# Side-chain replacements in a nanobody against a muscle fatty acid-binding protein

The target was a muscle fatty acid-binding protein from Pancrustacea, with this sequence: MSSEILTGLLGKRYKLQSSEKFDEYMKALGVGMVTRKMGSTVSPVVELTEKDGLYTLKTTSPFKNTEIKFKLGEEFDEETVDGRKVKSVCTLDGNKLVQVQKGEKDTTIEREFSPTEMKAIMKVDDIVCTRVYKVQE

The starting binder was a 116-residue nanobody: EVQLVESGGGLVQAGGSLRLFCAASGFSLSNYIMAWLRQAPGKRREWVALISKRGLAAYADSVKDRFTISRDNAKNTVSLQMNSLKPEDTAIYFCARVKGDDIDLWGQGTQVTVSS

Predicted structure:
């Protein structure tokens, strides 16, 4: 069930503006130094679209581009930007996209979309990483 | 033969500039992330700059805004422009090839000495 608020936000592009504890988050997941430094240097753009119940979440940057496609509530296989192979489920809570990744370590990524920003809260172990993206026009 | 050869090192006064070059032979550097590292006397080798296949650069905090890494895939070279040099930048500078998150090929190094 999608909300009218989220439907109006599909296709908007959000560019990273601030980041807290991203290096710690990546270290906890075993991400190597080169990938961490490159990943920390870029300001990715995130876009969520939907067609016929299939969501596409694109992340674009000068370092790497990723794209995941999913139906809400249905588990799918995902290879993360750093090469981990996980099982993921995405659900919606209003304007918040909640992603659970199950692998060697489990993570959660909550993405709350609004007309002006998208706030991602990413958790692994006791680390809470916050990344705030601002809408591009 | 696969190798990396650095050049452009030397003696420079504090505040000055140098440009280092790294020539790759036996492979195309366009397929790799490339790095500059440095080692001061008695210290561990530390990373200085990284450049992705697509040209994205990342720098150590100590050199940010003073150093610029560049690649020229047509000439199969990587360079490091070093501005506003300080005595603590004195070190042997190494060009390196990255495979995965590891360095699998090192150059011989070129000495940079910054006098006060």
């Amino acid at each position: 069930m999608s909300s009218e608020i989220l439907t109006g936000l599909l296709g908007k592009r959000y560019k990273l503006q601030s980041s807290e504890k991203f290096d710690e988050y990546m270290k906890a997941l075993g991400v190597g130094m080169v990938t961490r430094k490159m990943g920390s240097t870029v300001s990715p753009v995130v876009e969520l679209t939907e067609k016929d119940g299939l969501y596409t979440l694109k992340t674009t940057s000068p370092f790497k581009n990723t794209e995941i496609k999913f139906k809400l509530g249905e588990e799918f296989d995902e290879e993360t930007v750093d090469g981990r192979k996980v099982k993921s489920v995405c659900t919606l809570d209003g304007n918040k996209l909640v992603q659970v990744q199950k692998g060697e370590k489990d993570t959660t990524i909550e993405r709350e979309f609004s007309p002006t920003e998208m706030k991602a809260i990413m958790k692994v172990d006791d680390i809470v990483c916050t990344r705030v993206y601002k809408v591009q026009e | 033969e696969v190798q990396l050869v650095e050049s452009g090192g030397g003696l420079v006064q504090a505040g000055g500039s140098l440009r280092l070059f790294c020539a790759a032979s036996g492979f195309s550097l366009s397929n790799y992330i490339m790095a500059w590292l440095r080692q001061a006397p008695g210290k561990r080798r530390e990373w200085v700059a990284l450049i992705s296949k697509r040209g994205l650069a990342a720098y150590a905090d100590s050199v940010k805004d003073r150093f610029t890494i560049s690649r020229d895939n047509a000439k199969n070279t990587v360079s490091l422009q070093m501005n506003s040099l300080k005595p603590e930048d004195t070190a042997i500078y190494f060009c390196a090839r990255v495979k995965g998150d590891d360095i699998d090929l090192w150059g011989q190094g070129t000495q940079v000495t910054v006098s006060s």

Residues are numbered sequentially along each chain, not by an antibody scheme. All structures and outcomes here are computed predictions, not experimental findings.

The site comprised a helical stretch of the target, including Val34, Thr35, Lys37, Met38 and Thr41, and the loop residues Gly32, Val42, Pro62 and Phe63. The binder met it with Ile33 in CDR1, framework Trp47, Leu50, Leu56 and Ala58 in CDR2, and Val98 and Asp101 in CDR3. Each variant was built on the current lead, initially the starting design.

## p.Ile33Thr/p.Asp101Phe

Binder Ile33 lay against target Val34. Binder Asp101 touched the target's Gly32 and Val34 and hydrogen-bonded to the Val34 and Thr35 backbone and to Thr35 itself. Predicted affinity fell sharply relative to the current lead.

The variant could not be placed reliably on the target. Phenylalanine cannot accept those hydrogen bonds and threonine is less hydrophobic than isoleucine, so either could have contributed.

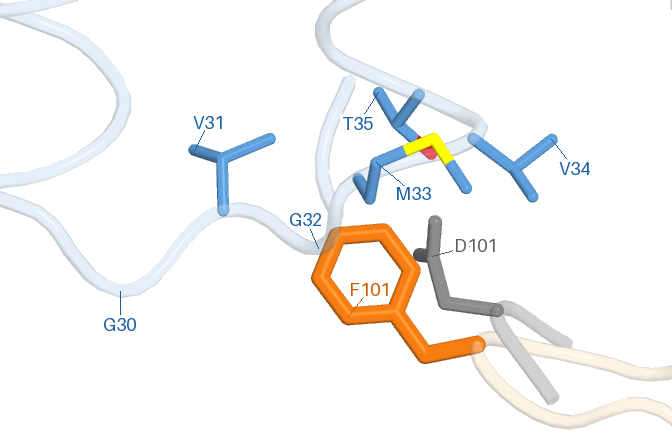
Binder p.Asp101Phe, overlaid on the lead's pose near target Gly32 to Thr35, with the old side chain gray, the new one orange and target residues blue. Throughout, dashed lines are the polar contacts of just the one model drawn; the discussion ignores those that don't recur across predictions.

## p.Ala58Met/p.Asp101Gly

Binder Ala58 rested on target Thr41, while Asp101 bonded to target Val34 and Thr35. Set against the current lead, this variant showed far inferior modelled binding.

No dependable pose emerged. Glycine removed the carboxylate and methionine may have crowded the helix, but their effects were not separable.

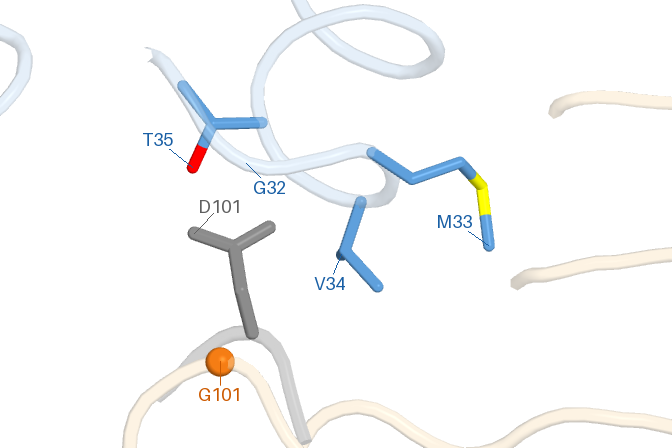
Binder p.Asp101Gly, overlaid on the lead's pose near target Gly32 to Thr35.

## p.Leu50Phe/p.Leu56Val

Binder Leu50 contacted the target's Val34, Lys37 and Met38, and Leu56 its Met38, Val42, Pro62 and Phe63. With these replacements, the binder was expected to bind worse.

Phe50 touched target Met33 and Val34, and Val56 kept only Val42 and Pro62. Neither retained Met38, which suggested that shape mattered as well as hydrophobicity.

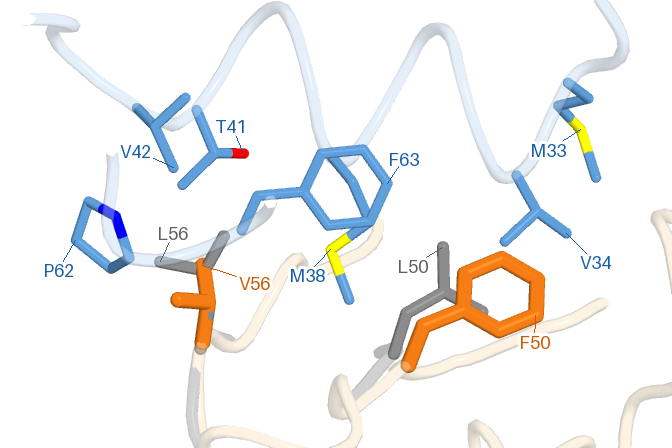
Binder p.Leu50Phe/p.Leu56Val with target Met33, Val34, Met38, Val42, Pro62 and Phe63.

## p.Ser52Asn

Binder Ser52, in CDR2, only grazed target Met38. Following its replacement, predicted affinity stayed about level with the current lead.

The longer Asn52 packed against Met38, and binder Trp47 gained contact with target Met33. Extra contact evidently did not guarantee an advantage, and the replacement was not kept.

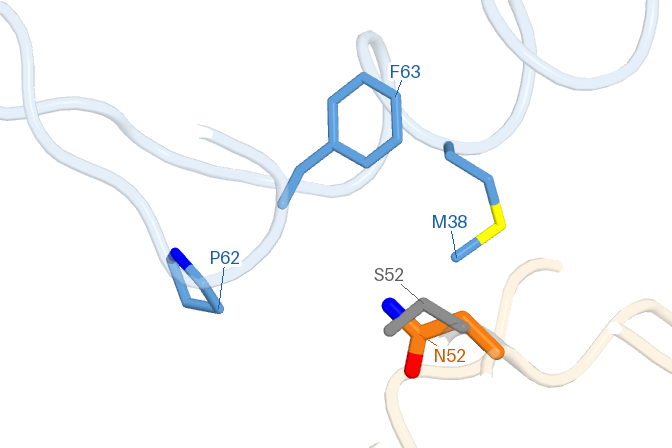
Binder p.Ser52Asn beside target Met38, Pro62 and Phe63.

## p.Arg54Lys

Binder Arg54, in CDR2, brushed the target's Ser61, Pro62, Phe63 and Asn65. Compared with the current lead, the variant proved superior in computed binding and took its place.

Lys54 kept the positive charge but made no persistent target contact, so the contacts did not explain the gain. The bulkier arginine head may have fitted awkwardly beside the loop.

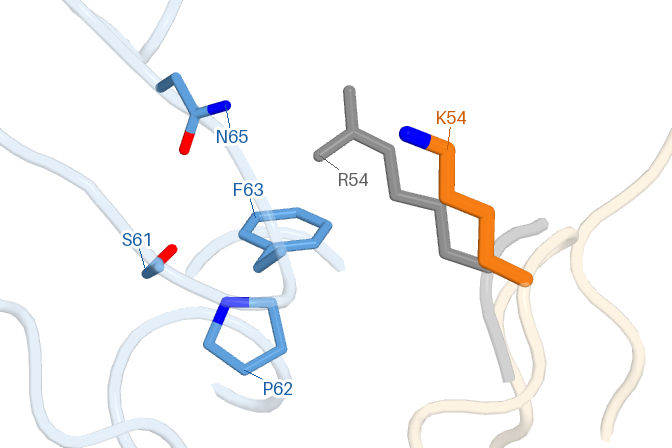
Binder p.Arg54Lys near target Ser61, Pro62, Phe63 and Asn65.

## p.Ile33Val/p.Ala58Gly

In the current lead, now carrying Lys54, binder Ile33 packed against target Val34, and Ala58 lightly touched target Lys37, Met38 and Thr41. With both shortened, the binder was predicted to bind much worse.

Val33 scarcely reached Val34, Gly58 only skimmed Met38 and Thr41, and binder Asp101 lost its packing on Val34. Thinner hydrophobic cover and glycine's flexibility were both possible causes.

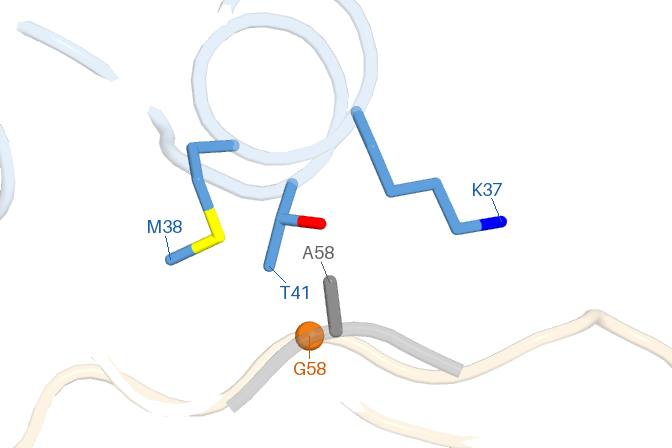
Binder p.Ala58Gly facing target Lys37, Met38 and Thr41.

## p.Leu50Asp/p.Ala58Leu

Binder Leu50 covered target Val34, Lys37 and Met38, while Ala58 had marginal contact with the same helix. Modelled affinity dropped steeply from that of the current lead.

The binding pose became uncertain. Burying aspartate against nonpolar side chains is usually costly, even with a lysine nearby, and Leu58 may also have been too bulky.

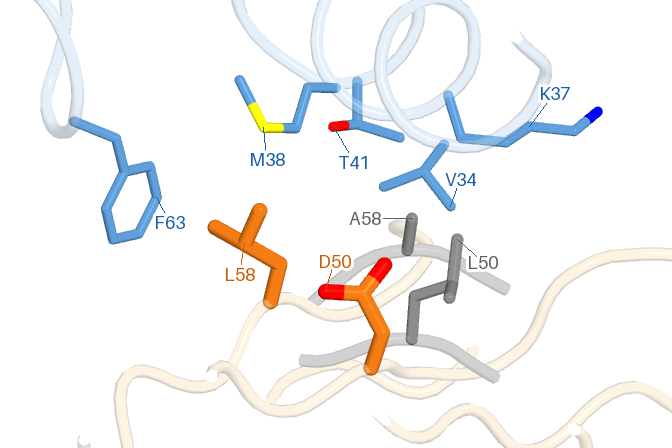
Binder p.Leu50Asp/p.Ala58Leu with target Val34, Lys37, Met38, Thr41 and Phe63.

## p.Leu56Val

Binder Leu56 spanned the target's Met38, Val42, Pro62 and Phe63. Set against the current lead, this variant was inferior in predicted binding.

Val56 touched Thr41 and Pro62 but lost Met38, Val42 and Phe63. In this setting, the shorter side chain apparently bridged the helix and the Pro62 loop less well.

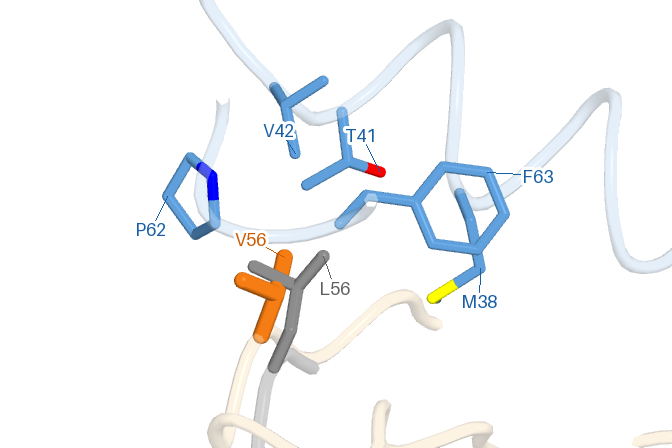
Binder p.Leu56Val among target Met38, Thr41, Val42, Pro62 and Phe63.

## p.Leu50Ser

Binder Leu50 sat against target Val34, Lys37 and Met38. With serine there, the binder was expected to bind far worse.

Ser50 retained only Met38, and the pose moved. Binder Ile33 and Asp101 lost their contacts with target Val34, although Asp101 gained a hydrogen bond to the target's Gly32 backbone. Leucine's nonpolar bulk probably helped seat the neighboring loops.

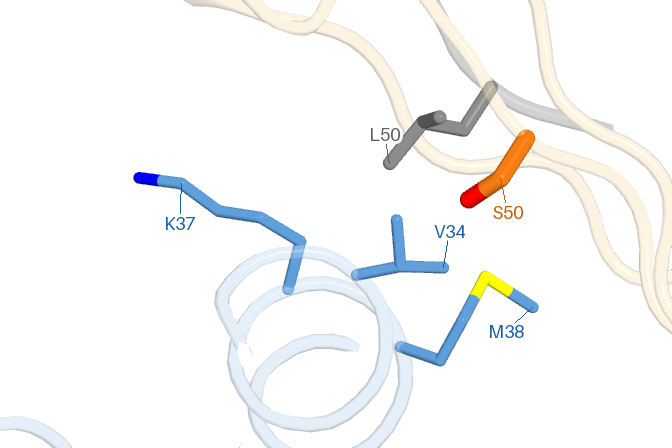
Binder p.Leu50Ser opposite target Val34, Lys37 and Met38.

## p.Leu56Arg

Binder Leu56 occupied the patch formed by target Met38, Val42, Pro62 and Phe63. After its replacement, computed affinity decreased greatly.

Arg56 still touched Met38, Val42 and Pro62, but not Phe63. Valine had also lost Phe63, at a smaller cost, so placing a charge in hydrophobic surroundings was the likelier problem.

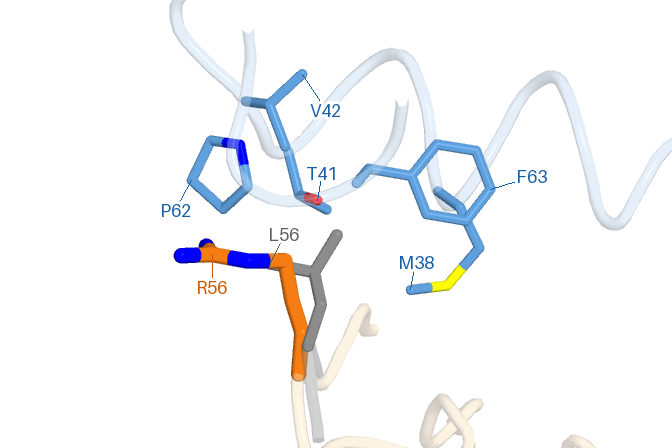
Binder p.Leu56Arg among target Met38, Thr41, Val42, Pro62 and Phe63.

## p.Val98Ile/p.Asp101Ser

Binder Val98 touched target Val34, and Asp101 bonded to the backbone there and at Thr35. Beside the current lead, the variant was far inferior in modelled binding.

Its position on the target could not be established. Short, neutral serine was probably a poor substitute for a carboxylate, though crowding by Ile98 could not be excluded.

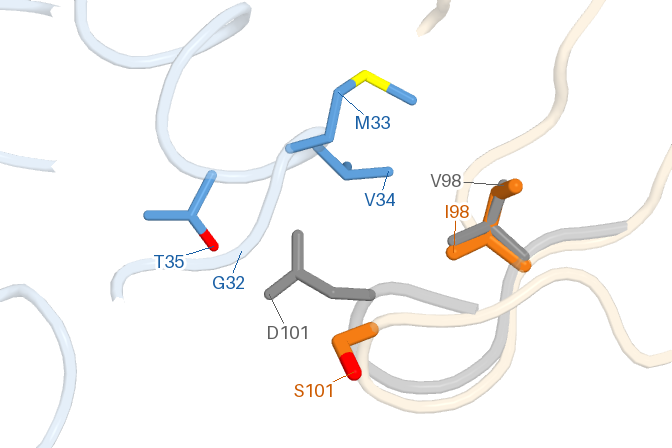
Binder p.Val98Ile/p.Asp101Ser, overlaid on the lead's pose near target Gly32 to Thr35.

## p.Ser52Asn/p.Asp101Glu

Binder Ser52 had faint contact with target Met38, and Asp101 hydrogen-bonded to target Val34 and Thr35. With these replacements, the binder was predicted to bind about as well as the current lead, which was retained.

Glu101 preserved the aspartate's contacts and also bonded to the target's Met33 backbone. Asn52 packed against Met38, and binder Ala58 against target Lys37 and Thr41. The carboxylate seemed to matter more than its exact reach, probably because it complemented the free backbone NH groups at the start of the helix.

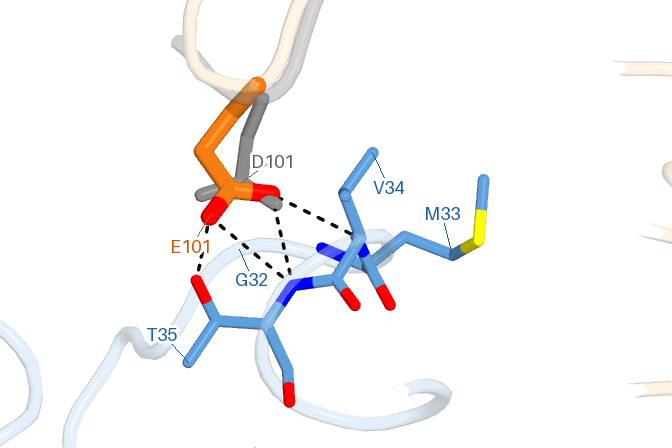
Binder p.Asp101Glu beside target Gly32, Met33, Val34 and Thr35.

## p.Leu56Val/p.Ala58Pro

Binder Leu56 contacted target Met38, Val42, Pro62 and Phe63, whereas Ala58 just skimmed target Lys37, Met38 and Thr41. Predicted affinity increased, and this variant became the current lead.

Pro58 packed against Lys37, Met38 and Thr41, and Val56 against Met38, Thr41, Val42 and Pro62. Binder Ile33 and Ser52 also settled onto Met38. Because Val56 alone had been detrimental, proline made the difference in this pairing, perhaps by stiffening the backbone and adding compact nonpolar surface. It was not tested with Leu56.

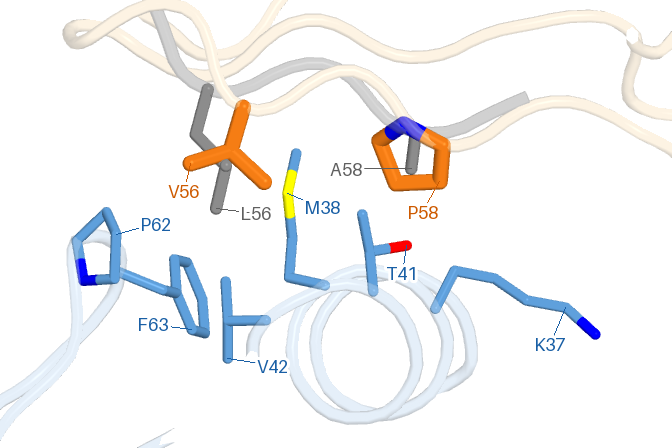
Binder p.Leu56Val/p.Ala58Pro with target Lys37, Met38, Thr41, Val42, Pro62 and Phe63.

## p.Ser52Pro/p.Pro58Asn

In the current lead, binder Ser52 touched target Met38, and Pro58 lay along target Lys37, Met38 and Thr41. The variant's computed binding was far inferior.

No trustworthy pose was obtained. Proline at 52 may have distorted CDR2, while asparagine at 58 exchanged a rigid nonpolar ring for a polar amide.

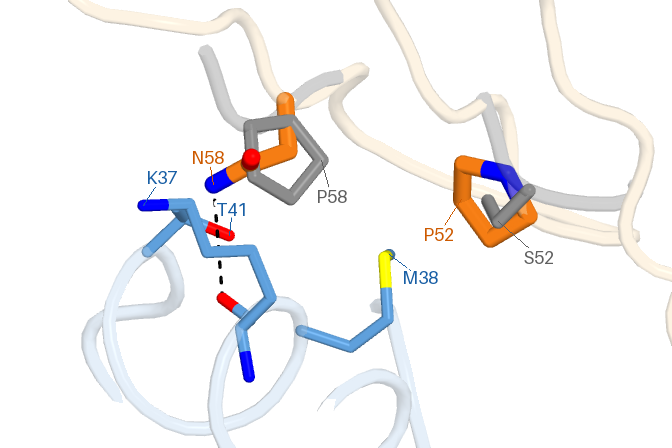
Binder p.Ser52Pro/p.Pro58Asn near target Lys37, Met38 and Thr41.

## p.Ser28Thr/p.Pro58Ala

Binder Ser28, in CDR1, had no lasting target contact, whereas Pro58 touched target Lys37, Met38 and Thr41. With these replacements, the binder was expected to bind much worse.

Thr28 likewise stayed clear of the target. Ala58 kept only Lys37, and binder Ile33, Ser52 and Val56 all lost Met38. This supported a role for proline in organizing the interface, although an indirect effect of Thr28 remained possible.

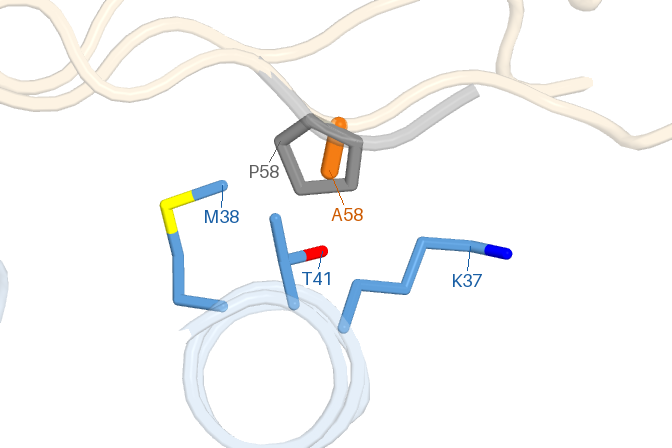
Binder p.Pro58Ala facing target Lys37, Met38 and Thr41.

## p.Ser52Asn/p.Lys53Glu

Binder Ser52 rested on target Met38, and its CDR2 neighbor Lys53 made no stable target contact. Modelled affinity rose, making this variant the current lead.

Asn52 kept Met38 and hydrogen-bonded to the target's Pro62 backbone, while Glu53 remained out of contact. Binder Asp101 lost a bond that it had made to the target's Met33 backbone in the previous lead. Asn52 had brought no gain earlier, so the benefit could have come from its new bond in the altered CDR2, from the charge reversal at 53, or from both.

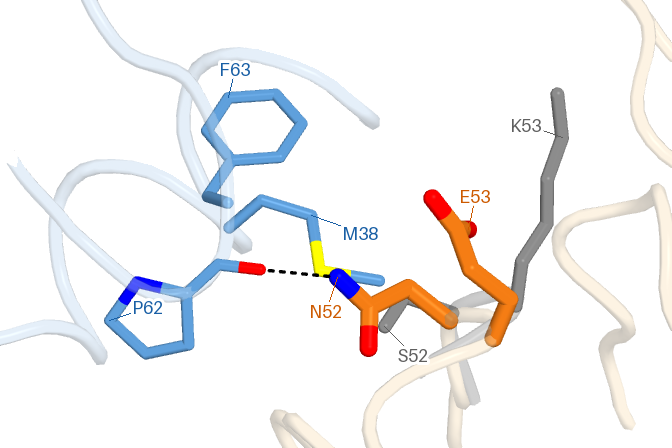
Binder p.Ser52Asn/p.Lys53Glu near target Met38, Pro62 and Phe63.

## p.Asp101Phe

Binder Asp101 touched target Gly32 and hydrogen-bonded to target Val34 and Thr35. Set against the current lead, the variant was far inferior in predicted binding.

Phe101 lost these interactions and lay against target Asp82 instead. Made alone, this replacement strengthened the inference that the start of the helix called for a hydrogen-bond acceptor.

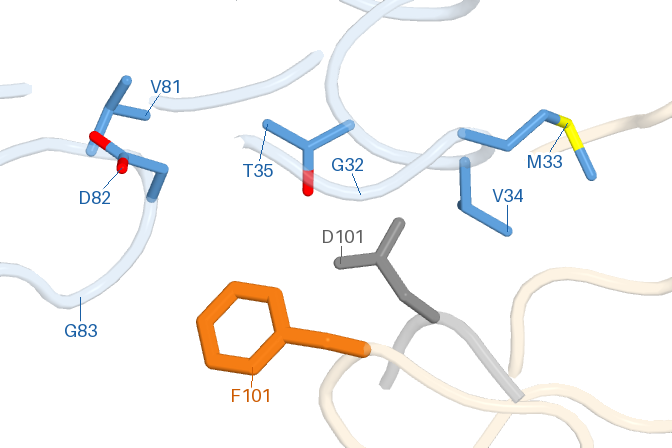
Binder p.Asp101Phe with target Gly32 to Thr35 and Val81 to Gly83.

## The final design and what the target favored

The best design carried p.Ser52Asn/p.Lys53Glu/p.Arg54Lys/p.Leu56Val/p.Ala58Pro, all in CDR2. It had a confidently modelled interface and was predicted to bind far better than the starting binder.

Its sequence was: EVQLVESGGGLVQAGGSLRLFCAASGFSLSNYIMAWLRQAPGKRREWVALINEKGVAPYADSVKDRFTISRDNAKNTVSLQMNSLKPEDTAIYFCARVKGDDIDLWGQGTQVTVSS

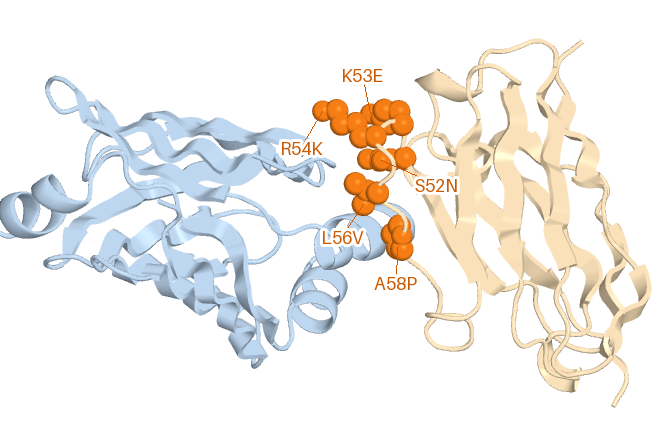
The final complex, with the target pale blue, the binder pale orange and side chains that differ from the start as orange spheres.

The predictions favored a carboxylate at binder position 101, bonding to target Val34 and Thr35. Aspartate served, as did glutamate alongside Asn52. They also favored nonpolar cover for the helix, with binder Leu50, Ile33 and Val98 around target Val34, though only Leu50 was probed alone.

Around target Met38, Thr41 and Pro62, the preferred CDR2 paired rigid Pro58 with aliphatic Val56; with Ala58, leucine was better at 56. Lysine was preferred to arginine at 54 and touched target Pro62 in the final model. Asn52, bonded to that residue's backbone, helped only in the variant that also carried Glu53.

The models argued against losing the carboxylate at 101, a small polar residue at 50, a positive charge at 56, and giving up Pro58 once Val56 relied on it.